The target is a Wadjet protein JetD C-terminal domain-containing protein from Cryobacterium.

Target sequence: MRVIYWGDLDSDGFAILHALPSTCDDVTSVLMDETVLLQFRDLWVSEPRAAGGTYPTLTGSEQVALMRIRSEGNVRLEQERIEWNYALGRLLEVATQI

Starting antibody Fv, with heavy (HC) and light (LC) chains each numbered sequentially: VH: EVQLQQSGPELVRPGASMKISCKASGYTFTDSYMNWVKQSHGKNLEWIGLILTYIGVASYNQKFKGKATLTVDKSSSTAYMELLSLTSEDSAVYYCARNAFGKGFGGPFAYWGQGTTLTVSS VL: QAVVTQESALTTSPGETVTLTCRSSTGAITTSNYANWVQEKPDHLFTGLIGGTSNRLPGVPARFSGSLIGDKAALTITGAQTEDEAIYFCALDLGATVVFGGGTKLTVL

All structures and effects described here come from computational prediction rather than measurement, and real binding may differ.

## Round 1: HC 52 and LC 95

The starting design is our first reference, and the edits are HC L52->R and LC G95->H. HC L52, in CDR-H2, rests against target helix residues V64, M67 and R68. LC G95, in CDR-L3, only grazes target L38 and R41.

The pair is predicted to weaken binding greatly and is dropped. No reliable pose emerges, but arginine plausibly suits neither the nonpolar patch nor the positive charge of target R68.

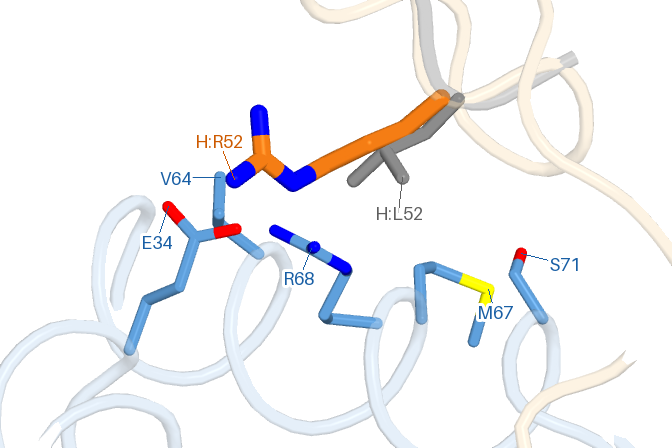
HC L52->R overlaid on the reference pose near target V64, M67 and R68, with the old side chain gray, the new one orange and target residues blue. These views use one predicted model apiece and draw its polar contacts as dashes; a bond that most other predictions lack is treated as absent in the text.

## Round 2: HC 54 and HC 101

HC Y54->V changes a residue lying against target M67. HC F101->N changes a CDR-H3 residue that brushes target S71, E72 and G73.

Predicted binding is about the same, so the reference stays. The valine still meets target M67 and the asparagine contacts E72, while hydrogen bonds from HC S32 to target S71 and LC Y34 to target D42 disappear. Neither replaced ring seems essential.

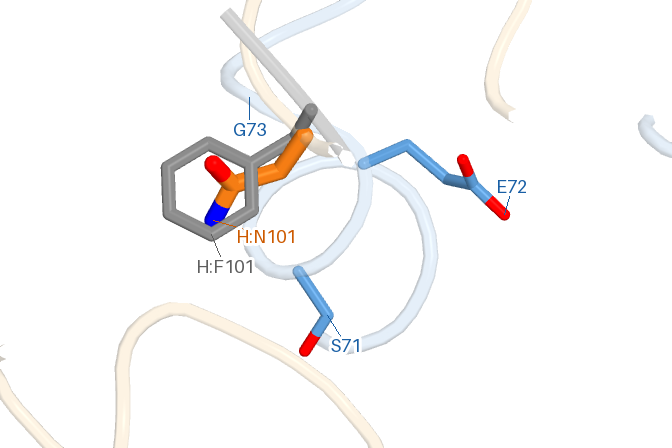
HC F101->N beside target S71, E72 and G73.

## Round 3: LC 31 and LC 95

Next come LC T31->R and LC G95->D. The threonine, in CDR-L1, touches and hydrogen-bonds to target D42; the glycine sits near target L38 and R41.

These edits are predicted to weaken binding sharply. Both new charges look complementary to nearby target residues, yet the antibody cannot be placed with confidence. A lost hydrogen bond or crowding may outweigh any attraction.

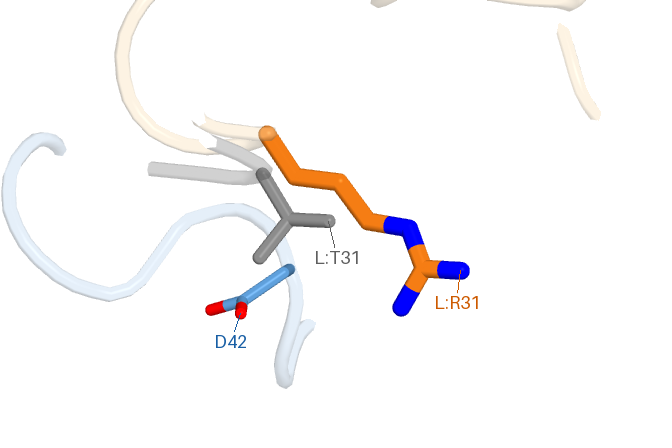
LC T31->R on the reference pose, with target D42.

## Round 4: HC 99 and HC 105

HC N99->L and HC F105->Y both alter CDR-H3. The asparagine hydrogen-bonds to the backbone of target S71, and the phenylalanine lies against target strand residues W44, V45 and V75.

Binding is predicted to weaken greatly, and the pose is uncertain. Leucine's side chain cannot hydrogen-bond, which offers one explanation, although this round does not separate the edits.

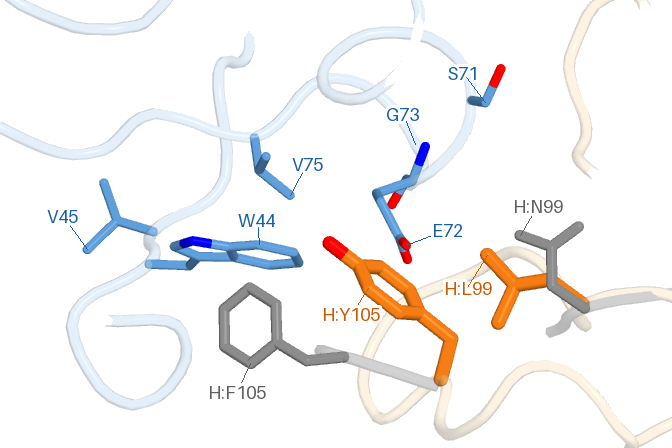
HC N99->L and HC F105->Y on the reference pose, near target W44, V45, S71 and V75.

## Round 5: HC 52 and LC 34

HC L52->I moves a branch point in the side chain facing target V64, M67 and R68. LC Y34->N replaces a CDR-L1 tyrosine that leans on target R41 and D42 and hydrogen-bonds to their backbones.

The prediction is much weaker binding, with no dependable pose. Asparagine is probably too short to do the tyrosine's job, and isoleucine may also fit differently.

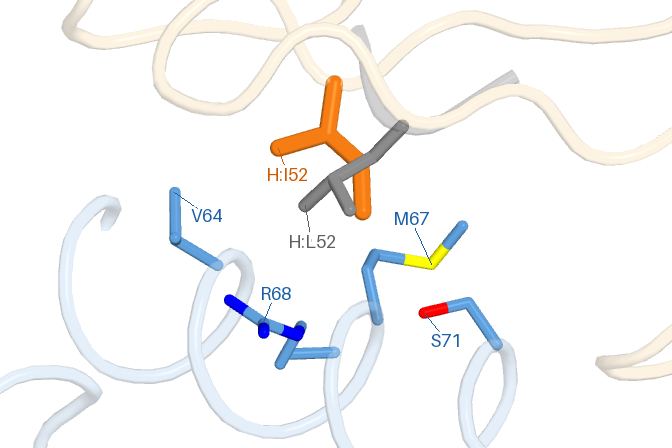
HC L52->I with target V64, M67, R68 and S71.

## Round 6: HC 33 and HC 55

This round pairs HC Y33->G with HC I55->T. The tyrosine, in CDR-H1, contacts target R68 and E72 and hydrogen-bonds to the latter. The isoleucine covers target V64 and M67.

Together they are predicted to weaken binding severely. The new contacts cannot be read reliably, but both edits remove nonpolar surface that probably helps seat the heavy chain on the helix.

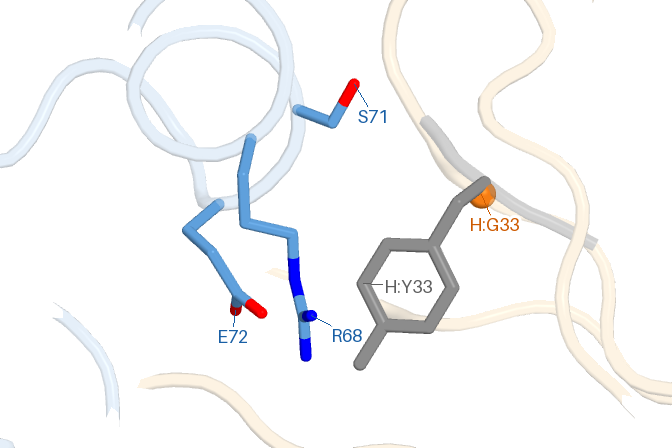
HC Y33->G on the reference pose, with target R68, S71 and E72.

## Round 7: HC 32 and LC 34

The edits are HC S32->F and LC Y34->D. The serine's backbone hydrogen-bonds to target S71, while the tyrosine holds target R41 and D42.

Predicted binding falls steeply, and no convincing pose is found. Aspartate could attract target R41, but it lacks the ring's reach and may repel D42. The bulk of phenylalanine could also contribute.

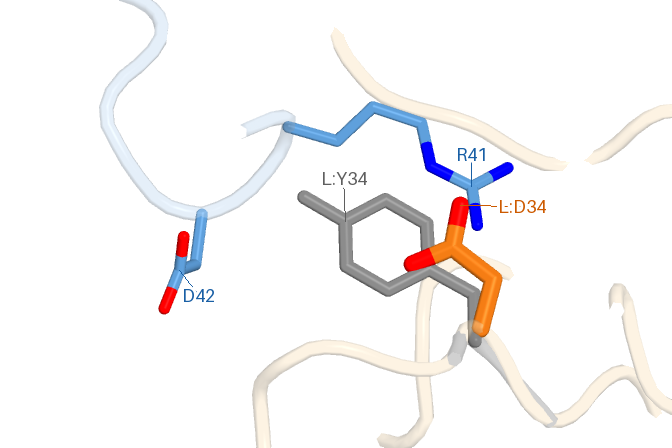
LC Y34->D on the reference pose, beside target R41 and D42.

## Round 8: HC 101 and LC 93

HC F101->L alters a marginal contact with target S71, E72 and G73. LC D93->E lengthens a CDR-L3 residue that engages target R41 through packing, a salt bridge and a backbone hydrogen bond.

Though conservative, the pair is predicted to weaken binding greatly. Without a trustworthy pose, we can only suggest that the salt bridge depends on side-chain length as well as charge.

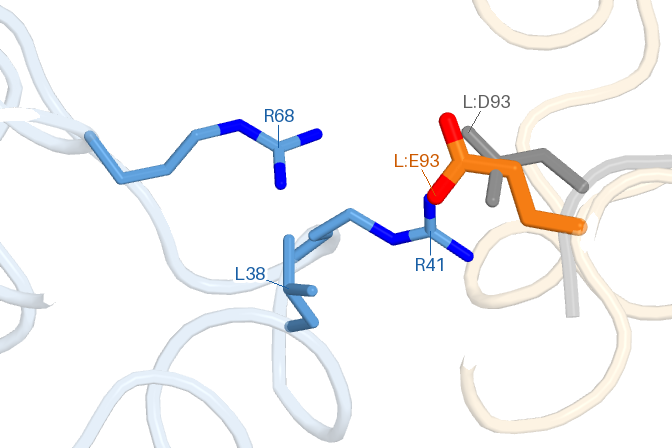
LC D93->E on the reference pose, with target L38, R41 and R68.

## Round 9: HC 31 and HC 99

Consider HC D31->L with HC N99->Y. The aspartate skims target R70 and S71, and the asparagine bonds to the S71 backbone.

Much weaker binding is predicted, with the placement unresolved. Both replacements of HC N99 so far accompany large losses, suggesting that a compact polar group suits this site, though neither is tested alone.

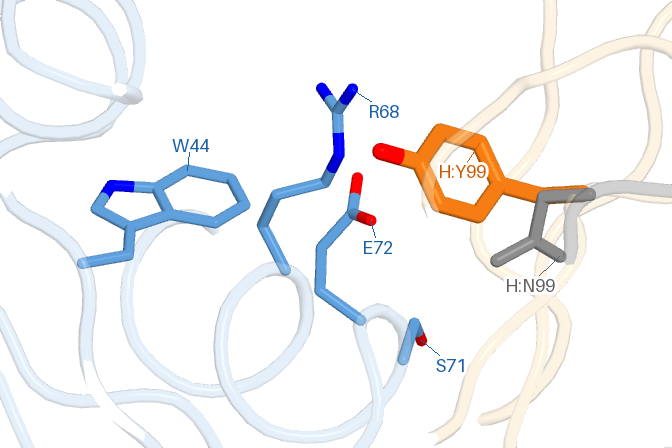
HC N99->Y on the reference pose, among target W44, R68, S71 and E72.

## Round 10: HC 32 and HC 33

HC S32->A and HC Y33->D change neighbors. The first bonds through its backbone to target S71, and the second contacts target R68 and E72.

This combination is predicted to weaken binding sharply and gives no reliable pose. Alanine can retain a backbone bond, so suspicion falls on aspartate, which removes the ring and puts negative charge near target E72.

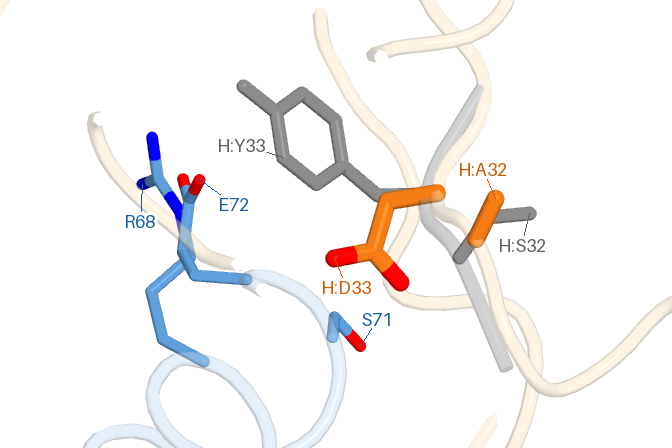
HC S32->A and HC Y33->D on the reference pose, with target R68, S71 and E72.

## Round 11: HC 50 and HC 54

In CDR-H2 we have HC L50->Y and HC Y54->F. The leucine scarcely reaches target R68, and the original tyrosine rests on target M67.

The edits are predicted to strengthen binding, and this variant becomes the reference. HC Y50 hydrogen-bonds to target E34 and R68, HC Y33 gains a hydrogen bond to R68, and HC F54 keeps the M67 contact. The longer, hydroxyl-tipped side chain at HC 50 probably helps by reaching polar partners, although its effect is not isolated.

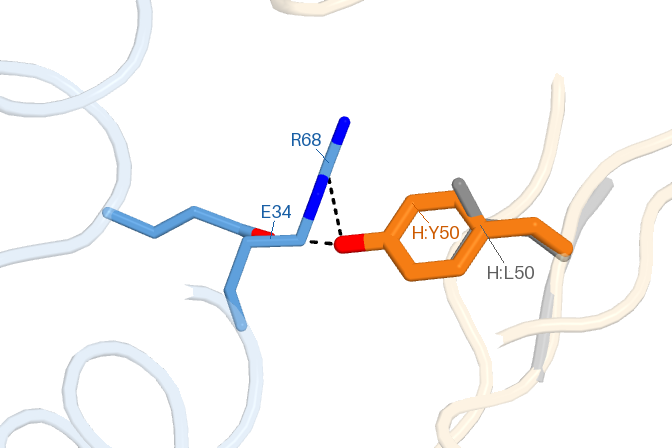
HC L50->Y with target E34 and R68.

## Round 12: HC 32 and HC 54

HC S32->H replaces a serine that now only brushes target S71. HC F54->E puts an acid in place of the ring on target M67.

Binding is predicted to strengthen, and both edits join the reference. Histidine still just grazes target S71, and glutamate still lies against M67, presumably through its methylene groups. Elsewhere, HC F105 gains packing with target R41 and E72, and LC Y34 with target D42. The local contacts do not explain the gain; a small shift of the whole interface might.

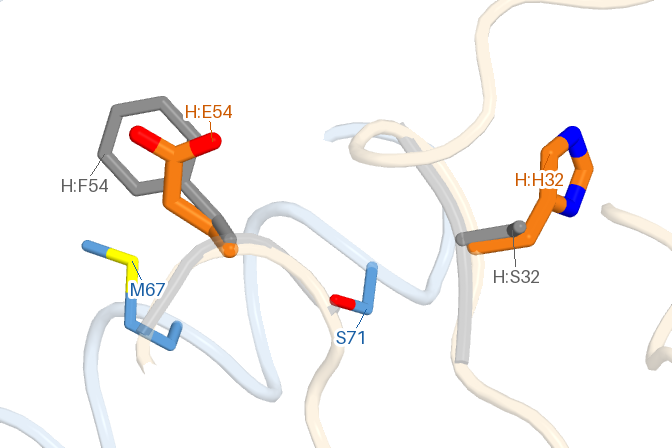
HC F54->E and HC S32->H with target M67 and S71.

## Round 13: HC 55 and LC 94

Here HC I55->M accompanies LC L94->I. HC I55 sits on target V64 and M67, while LC L94 lightly touches target R41.

The pair is predicted to weaken binding and is not kept. Methionine retains both contacts and adds target Q63, while LC I94 has no consistent partner. The added contact evidently guarantees nothing, perhaps because flexible methionine costs more to hold in place.

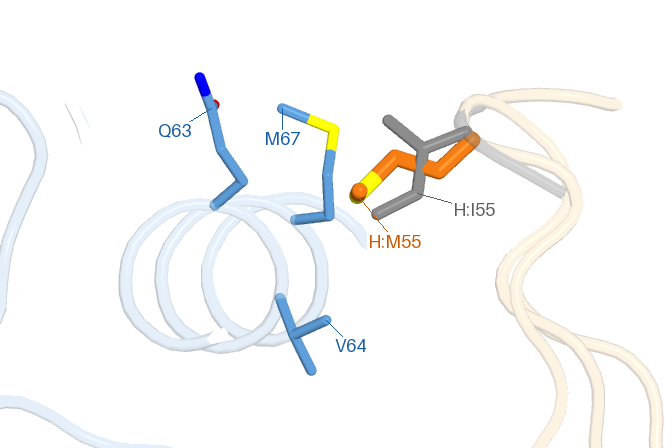
HC I55->M with target Q63, V64 and M67.

## Round 14: HC 33 and LC 95

HC Y33->R and LC G95->R add positive charges. The tyrosine now hydrogen-bonds to target R68 and E72 and rests against R68 and S71. The glycine borders target L38 and R41.

Predicted binding weakens greatly. HC R33 forms a salt bridge with target E72 and a hydrogen bond to S71, but lies close to positive R68. LC R95 contacts target L38 and Q39 and bonds to the L38 backbone, but approaches positive R41. LC Y34 also loses its bonds to the target backbone. Repulsion and this disruption probably outweigh the additions.

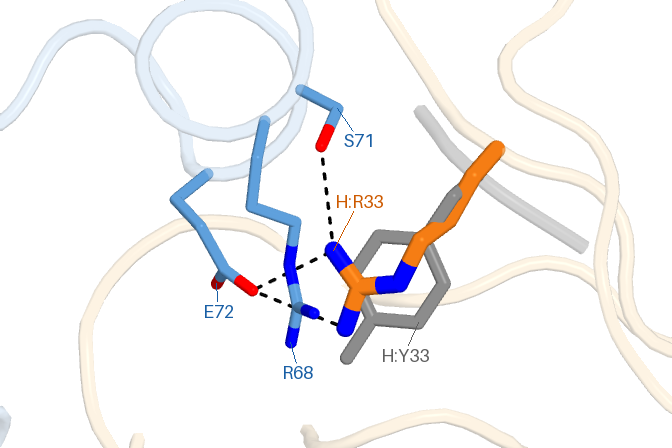
HC Y33->R with target R68, S71 and E72.

## Round 15: LC 34 and LC 95

LC Y34->D returns, this time with LC G95->N. The tyrosine covers target R41 and D42 and bonds to their backbones; the glycine has only glancing contacts.

The variant is predicted to bind far more weakly. LC D34 forms a salt bridge with target R41, but the tyrosine's backbone bonds and D42 contact are gone. LC N95 finds no steady partner, and HC F105 loses its packing with target R41 and E72. As in round 7, charge seems a poor substitute for the tyrosine.

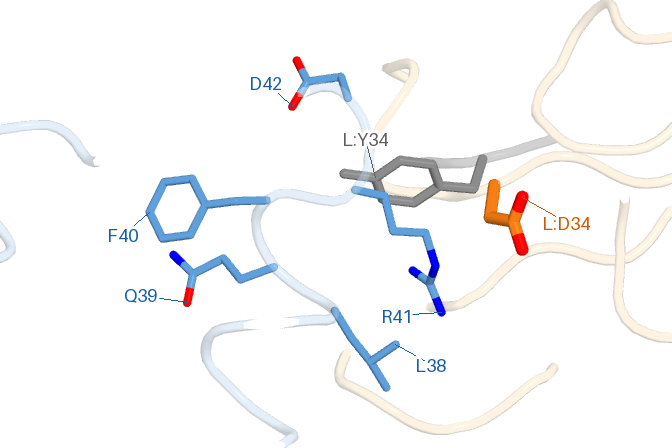
LC Y34->D beside target residues L38 through D42.

## Round 16: HC 105 and LC 94

HC F105->Y adds a hydroxyl to the ring lying against target R41, W44 and E72. LC L94->D changes a residue at the fringe of target R41.

Predicted binding is essentially unchanged, and the reference stays. HC Y105 preserves the packing and adds a hydrogen bond to target R41, while LC D94 remains peripheral. This tolerance points toward HC N99->L as the problem in round 4, although the reference differs.

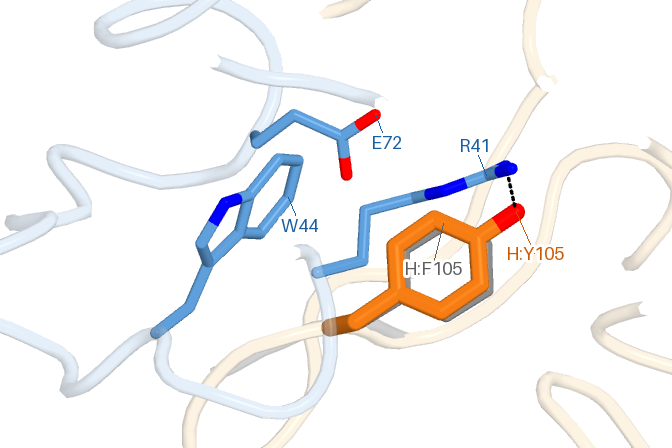
HC F105->Y with target R41, W44 and E72.

## The resulting design

The best design comes from round 12. It carries HC S32->H, HC L50->Y and HC Y54->E relative to the start, and is predicted to bind much more strongly, with a confidently modelled interface.

Final sequence: VH: EVQLQQSGPELVRPGASMKISCKASGYTFTDHYMNWVKQSHGKNLEWIGYILTEIGVASYNQKFKGKATLTVDKSSSTAYMELLSLTSEDSAVYYCARNAFGKGFGGPFAYWGQGTTLTVSS VL: QAVVTQESALTTSPGETVTLTCRSSTGAITTSNYANWVQEKPDHLFTGLIGGTSNRLPGVPARFSGSLIGDKAALTITGAQTEDEAIYFCALDLGATVVFGGGTKLTVL

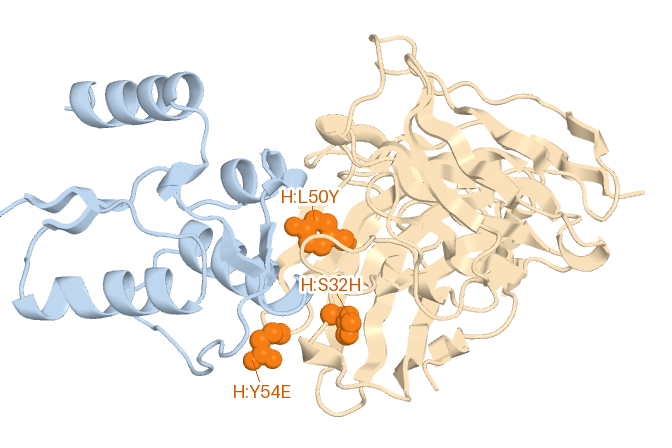
The final complex, with the target pale blue, the binder pale orange and side chains that differ from the start as orange spheres.

## What the target wants

The predictions favor tyrosines at HC 33 and HC 50, whose rings and hydroxyls can reach and hydrogen-bond to target E34, R68 and E72. Beside them, aliphatic HC L52 and HC I55 cover target V64 and M67, and compact, polar HC N99 meets the S71 backbone. Around target R41, the favored set is tyrosine at LC 34, a short acid at LC 93, and phenylalanine or tyrosine at HC 105. HC 54 is more permissive, keeping its contact with target M67 through quite different side chains.

Because the edits come in pairs, these preferences remain inferences. The predictions argue against removing the rings at HC 33 and LC 34, or placing arginine beside target R41 or R68. They also support keeping glycine at LC 95, since every replacement accompanies a large loss. Above all, they favor adding hydrogen bonds while preserving existing packing, rather than trading that packing for a salt bridge.